# Reading a Nanobody Interface on a Zinc Ribbon Protein, One Substitution at a Time

The target is a C4-type zinc ribbon domain-containing protein from a Cloacimonadota bacterium; in such ribbons, four cysteines typically hold a zinc ion. The binder is a nanobody of 122 residues, numbered sequentially along its chain. Every structure and every outcome below comes from computation, and none has been tested at the bench.

Target sequence: MDKQLELLIMLHDLDLLLKEINNEKKAGFEVTEHKEELRKAKEKVIKGLEPTFLKRYEKLIDRYPRAVAPVIDGICYGCFVTLPTSFVVRKNKNEEVTICPYCGRFIYWFED

Starting nanobody sequence: QVQLQESGGGLVQAGGSLRLSCAASGTDFDDNVVGWYRQAPGKEREFVATILDDELTAYADSVKGRFTISRDNAKNTVYLQMNSLKPEDTAVYYCAVNDLDSESGGRPEYYWGQGTQVTVSS

The predicted pose of the binder on its target:
Amino acid sequence: MDKQLELLIMLHDLDLLLKEINNEKKAGFEVTEHKEELRKAKEKVIKGLEPTFLKRYEKLIDRYPRAVAPVIDGICYGCFVTLPTSFVVRKNKNEEVTICPYCGRFIYWFED
Amino acid sequence: QVQLQESGGGLVQAGGSLRLSCAASGTDFDDNVVGWYRQAPGKEREFVATILDDELTAYADSVKGRFTISRDNAKNTVYLQMNSLKPEDTAVYYCAVNDLDSESGGRPEYYWGQGTQVTVSS
């Protein structure tokens, strides 16, 4: 799997975790400590990302709950639209950063 | 309201070139997913090319190396340069944009132009 694609998936997972912690507010537990460790991990991932991919990611997560989505059976699970055949038959899946041509989310092939 | 207008279609000999333009109003192409699609008579609409952030492009395998998508954000216009045209490129070409600034929740808002006819004679 391409390194930039791996970083985008990790960034997305960290952002989802941060959103879950903010929404669930647990009584009697130090939320600030866990959030700070996640923020530090997020900063490390961001430093490894190319600025163009980071800029695109930030615009997507600002507009959508998900900026990165799996492709399953030729469908982008971000927008639920069937991808063009040229995307489905690619030989080098997950070897480069790829976007959904419909919604612009970053995509990766789950079955590979 | 988002409106897209394609232009630049026409009749051309095989091996020739055309440049399609798509001008937008009601949205900025700057941060949106913009693409070209085509539909030949009796066939389903198919993906041709897409562009994001001026650096992220994708092409259908059938046009790769012959077609180039680009945009001019100052003119709010996207182009499709089509070289080495073949009779099988004959179709109505549509511009489309996913407006990420749309207020439609959860799902992409995808807007289409009226289309421009490209005919490649053998």

In the modelled starting pose, the nanobody sits against two parts of the target: a helix carrying Thr52, Phe53, Arg56, Lys59 and Arg63, and the ribbon around Ile99 to Gly104. From CDR1, binder Asp31 forms a salt bridge with target Lys59. From CDR2, Thr50, Leu52 and Leu56 supply mostly nonpolar contacts, while Glu55 hydrogen-bonds to Thr52. CDR3 adds Asn98, Leu100, Pro108 and Tyr110, and the framework residues Tyr37 and Phe47 also reach the ribbon. The starting design is the first running best, and each variant is compared with the running best of its moment.

## 1. Arginine in place of Leu56

Binder Leu56, in CDR2, nestles against target Phe53 and Ile99. The substitution swaps a nonpolar side chain for a long, positively charged one. Does this variant bind the target more tightly or more loosely than the running best?

Result: More loosely, by prediction. The model does not settle on a reliable placement for Arg56 of the binder, so no new contacts can be read. A likely reason is that a charge is poorly suited to the nonpolar surface of Phe53 and Ile99. Leu56 stays.

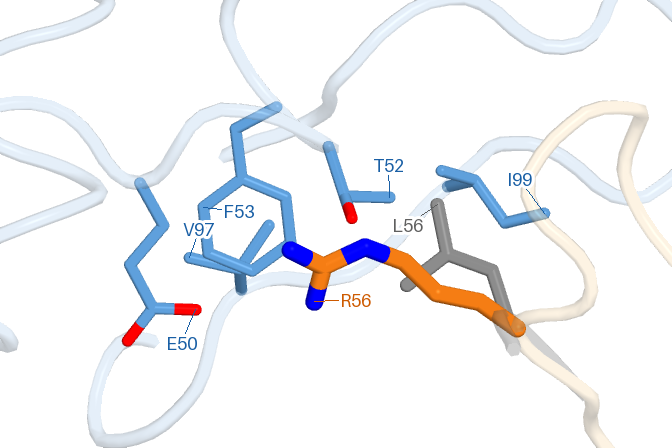
Arginine in place of Leu56, laid onto the earlier design's pose, with the old side chain in gray, the new one in orange and target residues Glu50, Thr52, Phe53, Val97 and Ile99 in blue. Throughout, dashed lines are the polar contacts of just the one model drawn; only those that persist from model to model count as bonds in the text.

## 2. Alanine in place of Leu56

The same leucine, with the same two neighbors, is now cut back to a small side chain that is still nonpolar. What happens to binding of the target?

Result: Binding probably deteriorates. Again the pose is too uncertain to list contacts for the new residue. Alanine keeps the nonpolar character but loses most of the bulk, which suggests that size matters here as well as the absence of charge. The running best is unchanged.

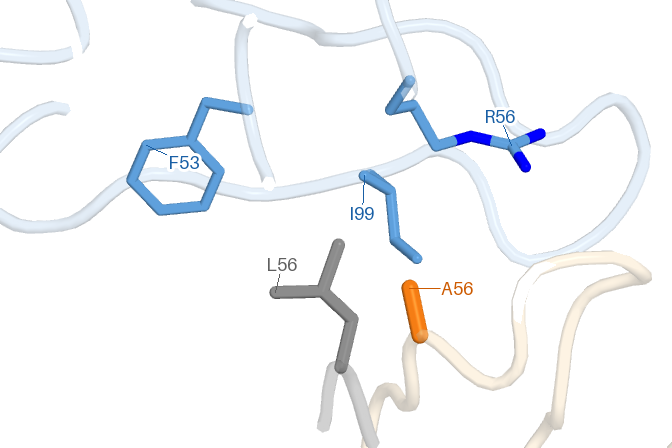
Alanine in place of Leu56, with target residues Phe53, Arg56 and Ile99.

## 3. Proline in place of Leu52

Leu52, also in CDR2, rests on target Arg56, Ile99 and Gly104. Proline is nonpolar too, but smaller and more rigid. Does the substitution leave the binding affinity intact?

Result: Yes, predicted affinity is about the same. Pro52 still touches Arg56 and Ile99 but no longer Gly104, and binder Asp31 picks up a salt bridge with target Arg63. The new salt bridge may offset the lost contact. With no clear gain, leucine remains in the running best.

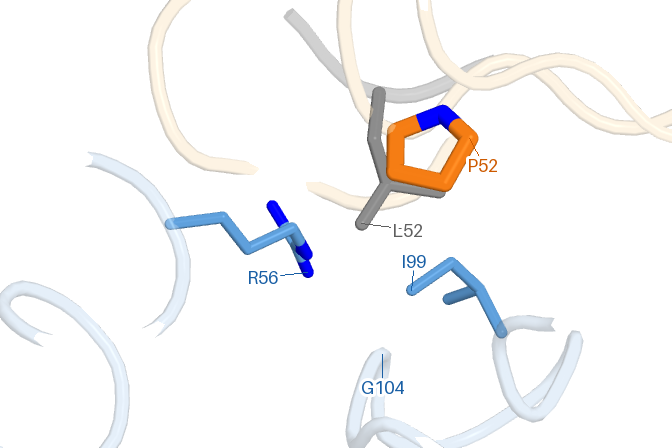
Proline in place of Leu52, with target residues Arg56, Ile99 and Gly104.

## 4. Glycine in place of Glu55

Glu55 in CDR2 hydrogen-bonds to target Thr52. Glycine has no side chain with which to do so. How does this affect the way the binder recognizes the target?

Result: Recognition is predicted to look essentially the same. Gly55 makes no lasting contact with the target, while binder Pro108, over in CDR3, gains one with Val81. The hydrogen bond to Thr52 therefore seems to contribute little that cannot be spared. Glu55 is kept all the same.

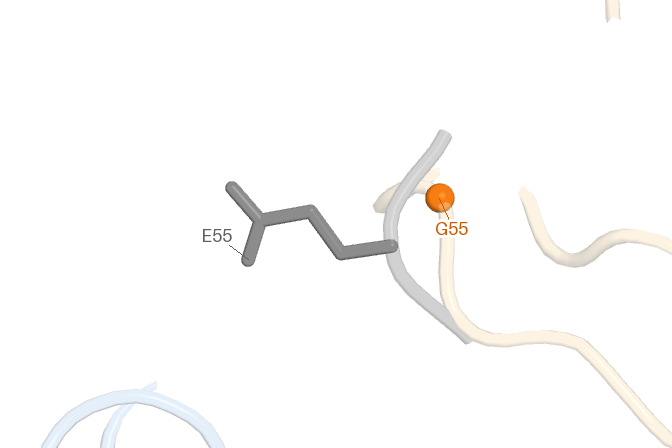
Glycine in place of Glu55, with the old binder laid onto the new pose and no target residue close enough to be drawn.

## 5. Tyrosine in place of Asp31

Asp31 in CDR1 is the partner of target Lys59 in a salt bridge. Tyrosine is larger, aromatic and uncharged. Would this variant bind more tightly or more loosely than the running best?

Result: More loosely, according to the prediction. No dependable pose emerges for Tyr31. Losing the negative charge opposite a basic stretch of helix, with Arg56, Lys59 and Arg63, is the likely cost. Asp31 stays in place.

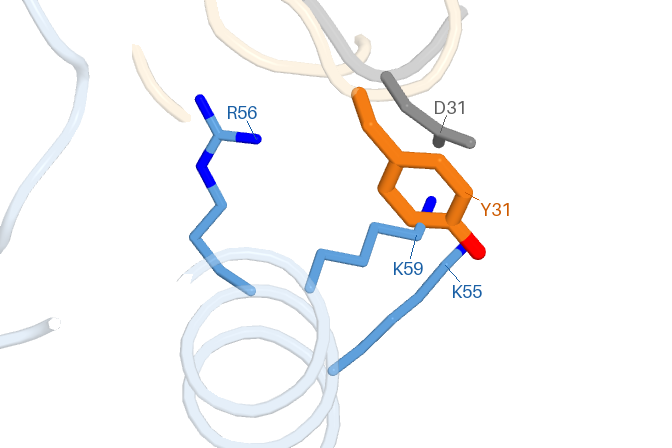
Tyrosine in place of Asp31, laid onto the earlier design's pose, with target residues Lys55, Arg56 and Lys59.

## 6. Glutamate in place of Val33

Val33, in CDR1, only grazes target Pro101, Tyr102, Cys103 and Gly104. The new side chain is longer and negatively charged. What becomes of binding?

Result: Binding probably deteriorates. The model cannot place Glu33 with confidence. An acid helps at Asp31, but here the neighbors offer no positive charge to pair with, which may be why it does not suit the spot. The running best keeps its valine.

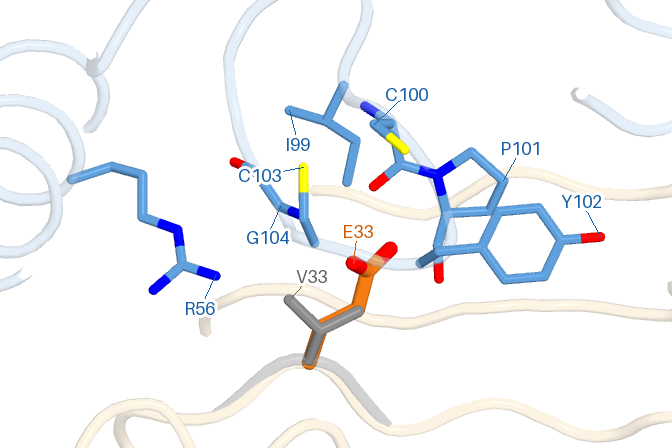
Glutamate in place of Val33, laid onto the earlier design's pose, with target residues Arg56, Ile99, Cys100, Pro101, Tyr102, Cys103 and Gly104.

## 7. Glutamate in place of Asn98

Asn98, in CDR3, lies against target Tyr102 and its side chain hydrogen-bonds to that residue's backbone. Glutamate is a little longer and carries a negative charge. Is affinity left intact?

Result: Yes, affinity is predicted to hold about level. Glu98 gives up the Tyr102 contacts and forms a salt bridge with target Arg56 instead. Elsewhere, binder Asp61 touches Ser86, and Tyr110 hydrogen-bonds to the backbone of Tyr102. One good interaction appears to be traded for another. Asn98 is retained.

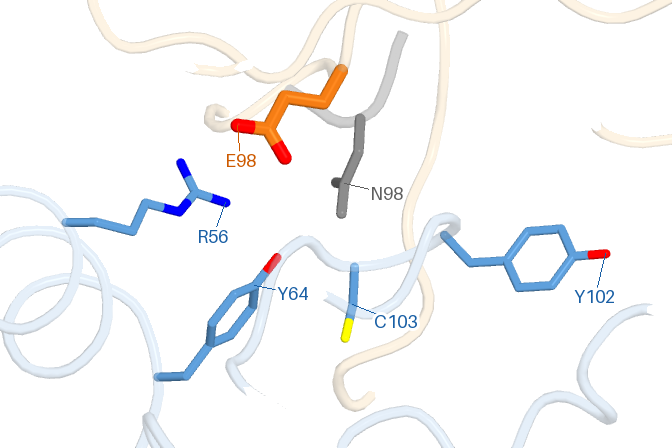
Glutamate in place of Asn98, with target residues Arg56, Tyr64, Tyr102 and Cys103.

## 8. Aspartate in place of Asn98

Asn98 and its Tyr102 contacts are the starting point again. Aspartate is close to asparagine in size but has glutamate's negative charge. What is the effect on recognition?

Result: Recognition is predicted to suffer. The pose of Asp98 is not reliable enough to interpret. Aspartate is shorter than glutamate, so it may fail to reach Arg56 while also losing what asparagine offered. The running best stands.

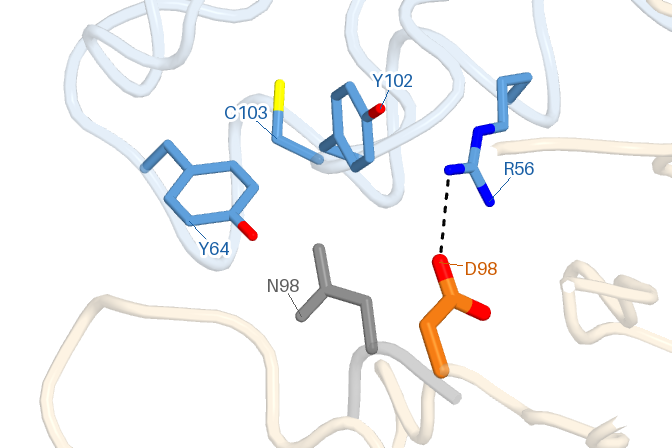
Aspartate in place of Asn98, with target residues Arg56, Tyr64, Tyr102 and Cys103.

## 9. Arginine in place of Asn32

Asn32, in CDR1, has no lasting contact with the target. Arginine brings length and a positive charge next door to Asp31. Does the variant bind more tightly or more loosely?

Result: Neither; it is predicted to bind about as well. Arg32 finds no steady partner on the target either, although neighboring Asp31 gains a salt bridge with target Arg56. A side chain that stays clear of the interface would be expected to matter little. Asn32 remains.

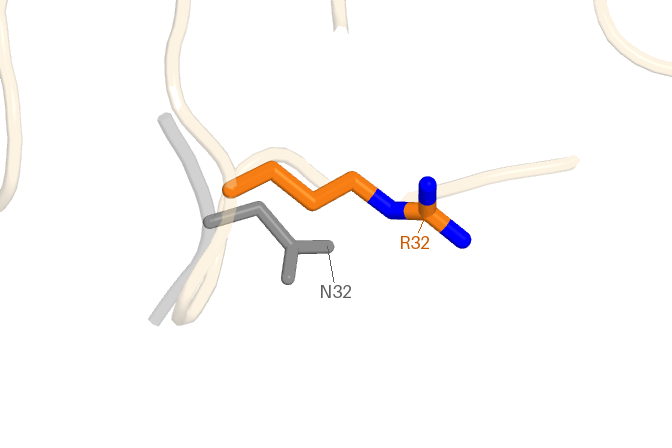
Arginine in place of Asn32, with no target residue close enough to be drawn.

## 10. Arginine in place of Asn98

Back at Asn98, with its hydrogen bond to the backbone of Tyr102, the substitution now introduces a long, positive side chain. What happens to binding?

Result: Binding probably deteriorates. Arg98 has no trustworthy pose. Target Arg56, which could pair with glutamate at this position, would be expected to repel another positive charge. Asparagine is kept.

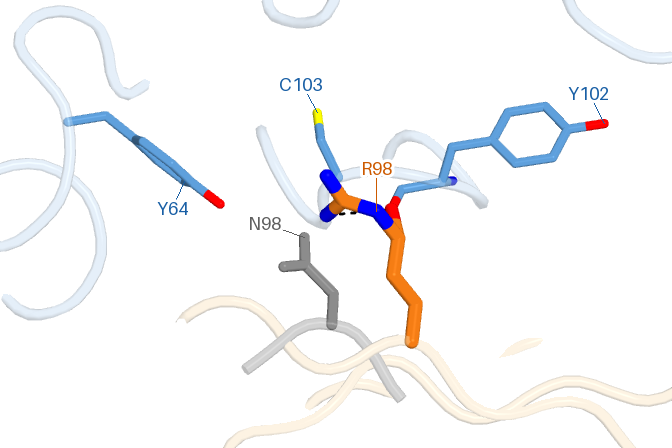
Arginine in place of Asn98, with target residues Tyr64, Tyr102 and Cys103.

## 11. Phenylalanine in place of Leu52

Leu52 touches target Arg56, Ile99 and Gly104. Phenylalanine is nonpolar as well, but bulkier and aromatic. Does affinity survive the change?

Result: Yes, predicted affinity is about the same. Phe52 keeps all three contacts and adds Pro101, but the whole pose shifts. Asp54 now pairs with Arg56 and Asp61 with Arg90, while Asp31 loses Lys59 and Glu55 loses Thr52. The gains and losses seem to balance. Leu52 stays.

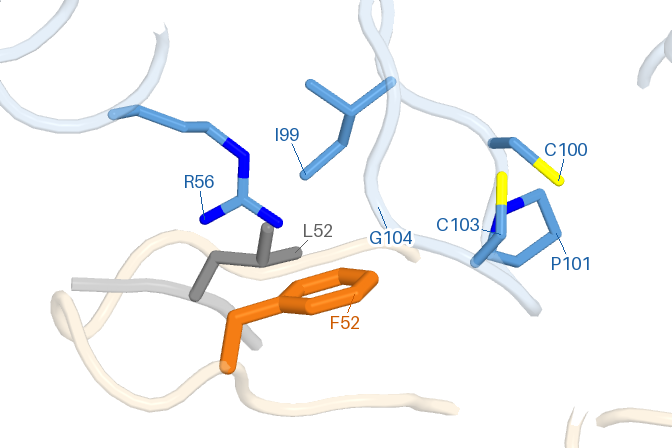
Phenylalanine in place of Leu52, with target residues Arg56, Ile99, Cys100, Pro101, Cys103 and Gly104.

## 12. Proline in place of Ser102

Ser102, in CDR3, has no steady contact with the target. Proline is nonpolar and stiffens the loop. How does recognition respond?

Result: Recognition is predicted to be essentially unchanged. Pro102 comes only marginally near target Arg63 and Tyr64. Asp31 gains contact and a salt bridge with Arg63, and Asp61 a salt bridge with Arg90, yet these additions bring no predicted benefit, and the contacts do not show why. Serine is retained.

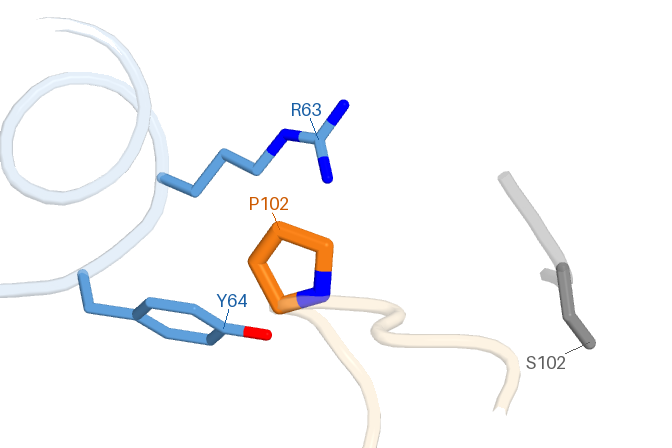
Proline in place of Ser102, with the old binder laid onto the new pose and target residues Arg63 and Tyr64.

## 13. Tyrosine in place of Ser102

At the same CDR3 position, still without a steady partner, serine now gives way to a large aromatic residue. Is the variant a tighter or a looser binder than the running best?

Result: Tighter, by prediction. Curiously, Tyr102 of the binder shows no steady target contact of its own, so the contacts do not explain the improvement. The substitution is carried forward, and the running best now has Tyr102.

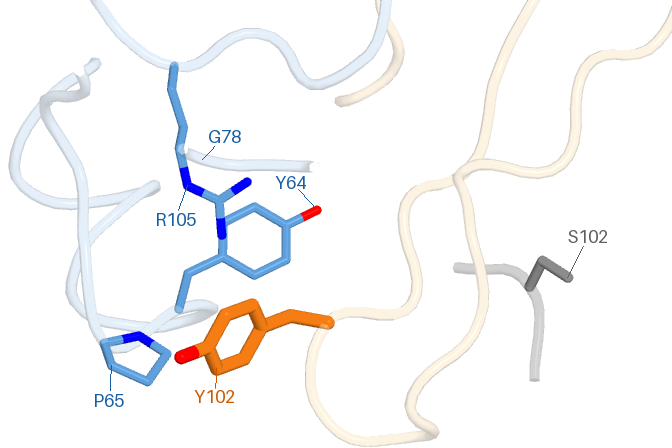
Tyrosine in place of Ser102, with the old binder laid onto the new pose and target residues Tyr64, Pro65, Gly78 and Arg105.

## 14. Tyrosine in place of Asn98

Asn98 still holds the backbone of target Tyr102 through its side chain. Here it is replaced by a bulky aromatic residue. What does this do to binding?

Result: Binding probably deteriorates, and by a wide margin. The model gives no firm position for Tyr98. The large ring may simply be a poor fit where a compact polar side chain sits. Asn98 remains in the running best.

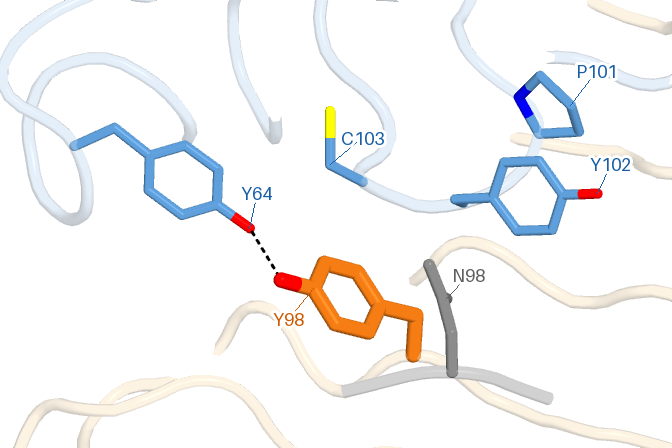
Tyrosine in place of Asn98, with target residues Tyr64, Pro101, Tyr102 and Cys103.

## 15. Phenylalanine in place of Tyr59

Tyr59, at the end of CDR2, just brushes target Arg90. Phenylalanine keeps the ring and drops the hydroxyl. Is affinity left as it was?

Result: No, affinity is predicted to increase. The backbone of Phe59 now hydrogen-bonds to Arg90. Because that bond does not come from the side chain, the link between the lost hydroxyl and the gain remains unclear. The running best now carries Phe59 along with Tyr102.

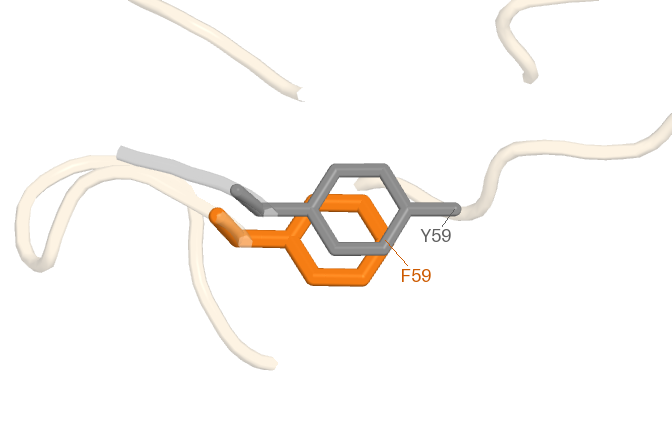
Phenylalanine in place of Tyr59, with no target residue close enough to be drawn.

## 16. Leucine in place of Tyr110

Tyr110, late in CDR3, lies on target Tyr102 and hydrogen-bonds through its side chain to the backbone of Pro101. Leucine is smaller, nonpolar and unable to make that bond. What is the effect on recognition?

Result: Recognition is predicted to improve greatly. Leu110 keeps its contact with Tyr102 and gives up the hydrogen bond. Binder Leu56 also reaches Val97, while Leu52 loses Gly104. A compact nonpolar side chain may suit this surface better than a polar ring. Leu110 joins the running best.

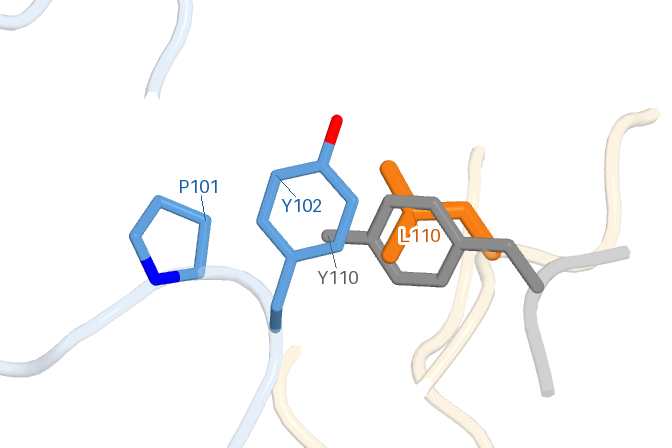
Leucine in place of Tyr110, with target residues Pro101 and Tyr102.

## 17. Phenylalanine in place of Leu52, on the newer background

This substitution has appeared before, but the running best now carries Tyr102, Phe59 and Leu110. In it, Leu52 touches target Arg56 and Ile99. Does the variant bind more tightly or more loosely?

Result: Much more loosely, by prediction. Phe52 gains Pro101 and Gly104, and binder Tyr37 and Phe47 also pick up ribbon contacts. The pose shifts, however: Asp31 loses its salt bridges with Arg56 and Lys59, and Val33 loses Ile99. Those losses probably outweigh the added contacts. Leu52 is kept.

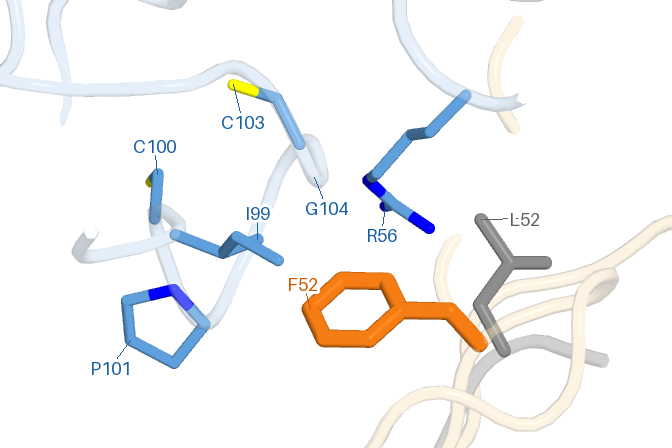
Phenylalanine in place of Leu52, with the old binder laid onto the new pose and target residues Arg56, Ile99, Cys100, Pro101, Cys103 and Gly104.

## The best design and what this target wants

The overall best is the starting nanobody with Tyr102, Phe59 and Leu110, and it is predicted to bind far better than the start.

Best nanobody sequence: QVQLQESGGGLVQAGGSLRLSCAASGTDFDDNVVGWYRQAPGKEREFVATILDDELTAFADSVKGRFTISRDNAKNTVYLQMNSLKPEDTAVYYCAVNDLDYESGGRPELYWGQGTQVTVSS

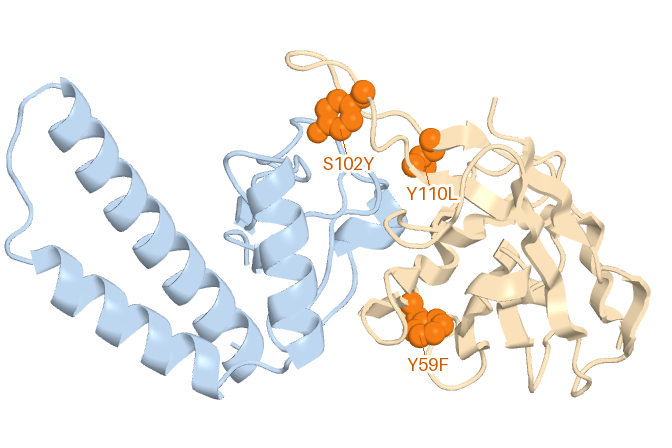
The whole final complex, with the target in pale blue, the binder in pale orange and the side chains that differ from the start as orange spheres.

In its modelled interface, Asp31 pairs with Arg56 and Lys59, Leu56 sits among Phe53, Val97, Ile99 and Phe106, and binder Tyr102 now rests on target Tyr64.

The predictions favor an acid at position 31, facing the basic helix. They favor leucine at 56, since both a charged and a much smaller replacement lose ground. Position 33 is better left as valine than given a negative charge. At 98, asparagine is the safest choice: glutamate holds level, but aspartate, arginine and especially tyrosine do worse.

At 110, compact and nonpolar beats aromatic and polar. Tyrosine at 102 and phenylalanine at 59 are also favored, though the contacts explain neither well. Position 52 calls for care: proline and phenylalanine were both neutral in the original design, yet phenylalanine is strongly disfavored in the improved one, so a neutral result may not carry over to a new background. Positions 32 and 55 appear tolerant of the single change tried at each.

The broader lesson is to match charge to the helix and modest nonpolar bulk to the ribbon, and to be wary of added contacts that shift the pose and cost Asp31 its salt bridges.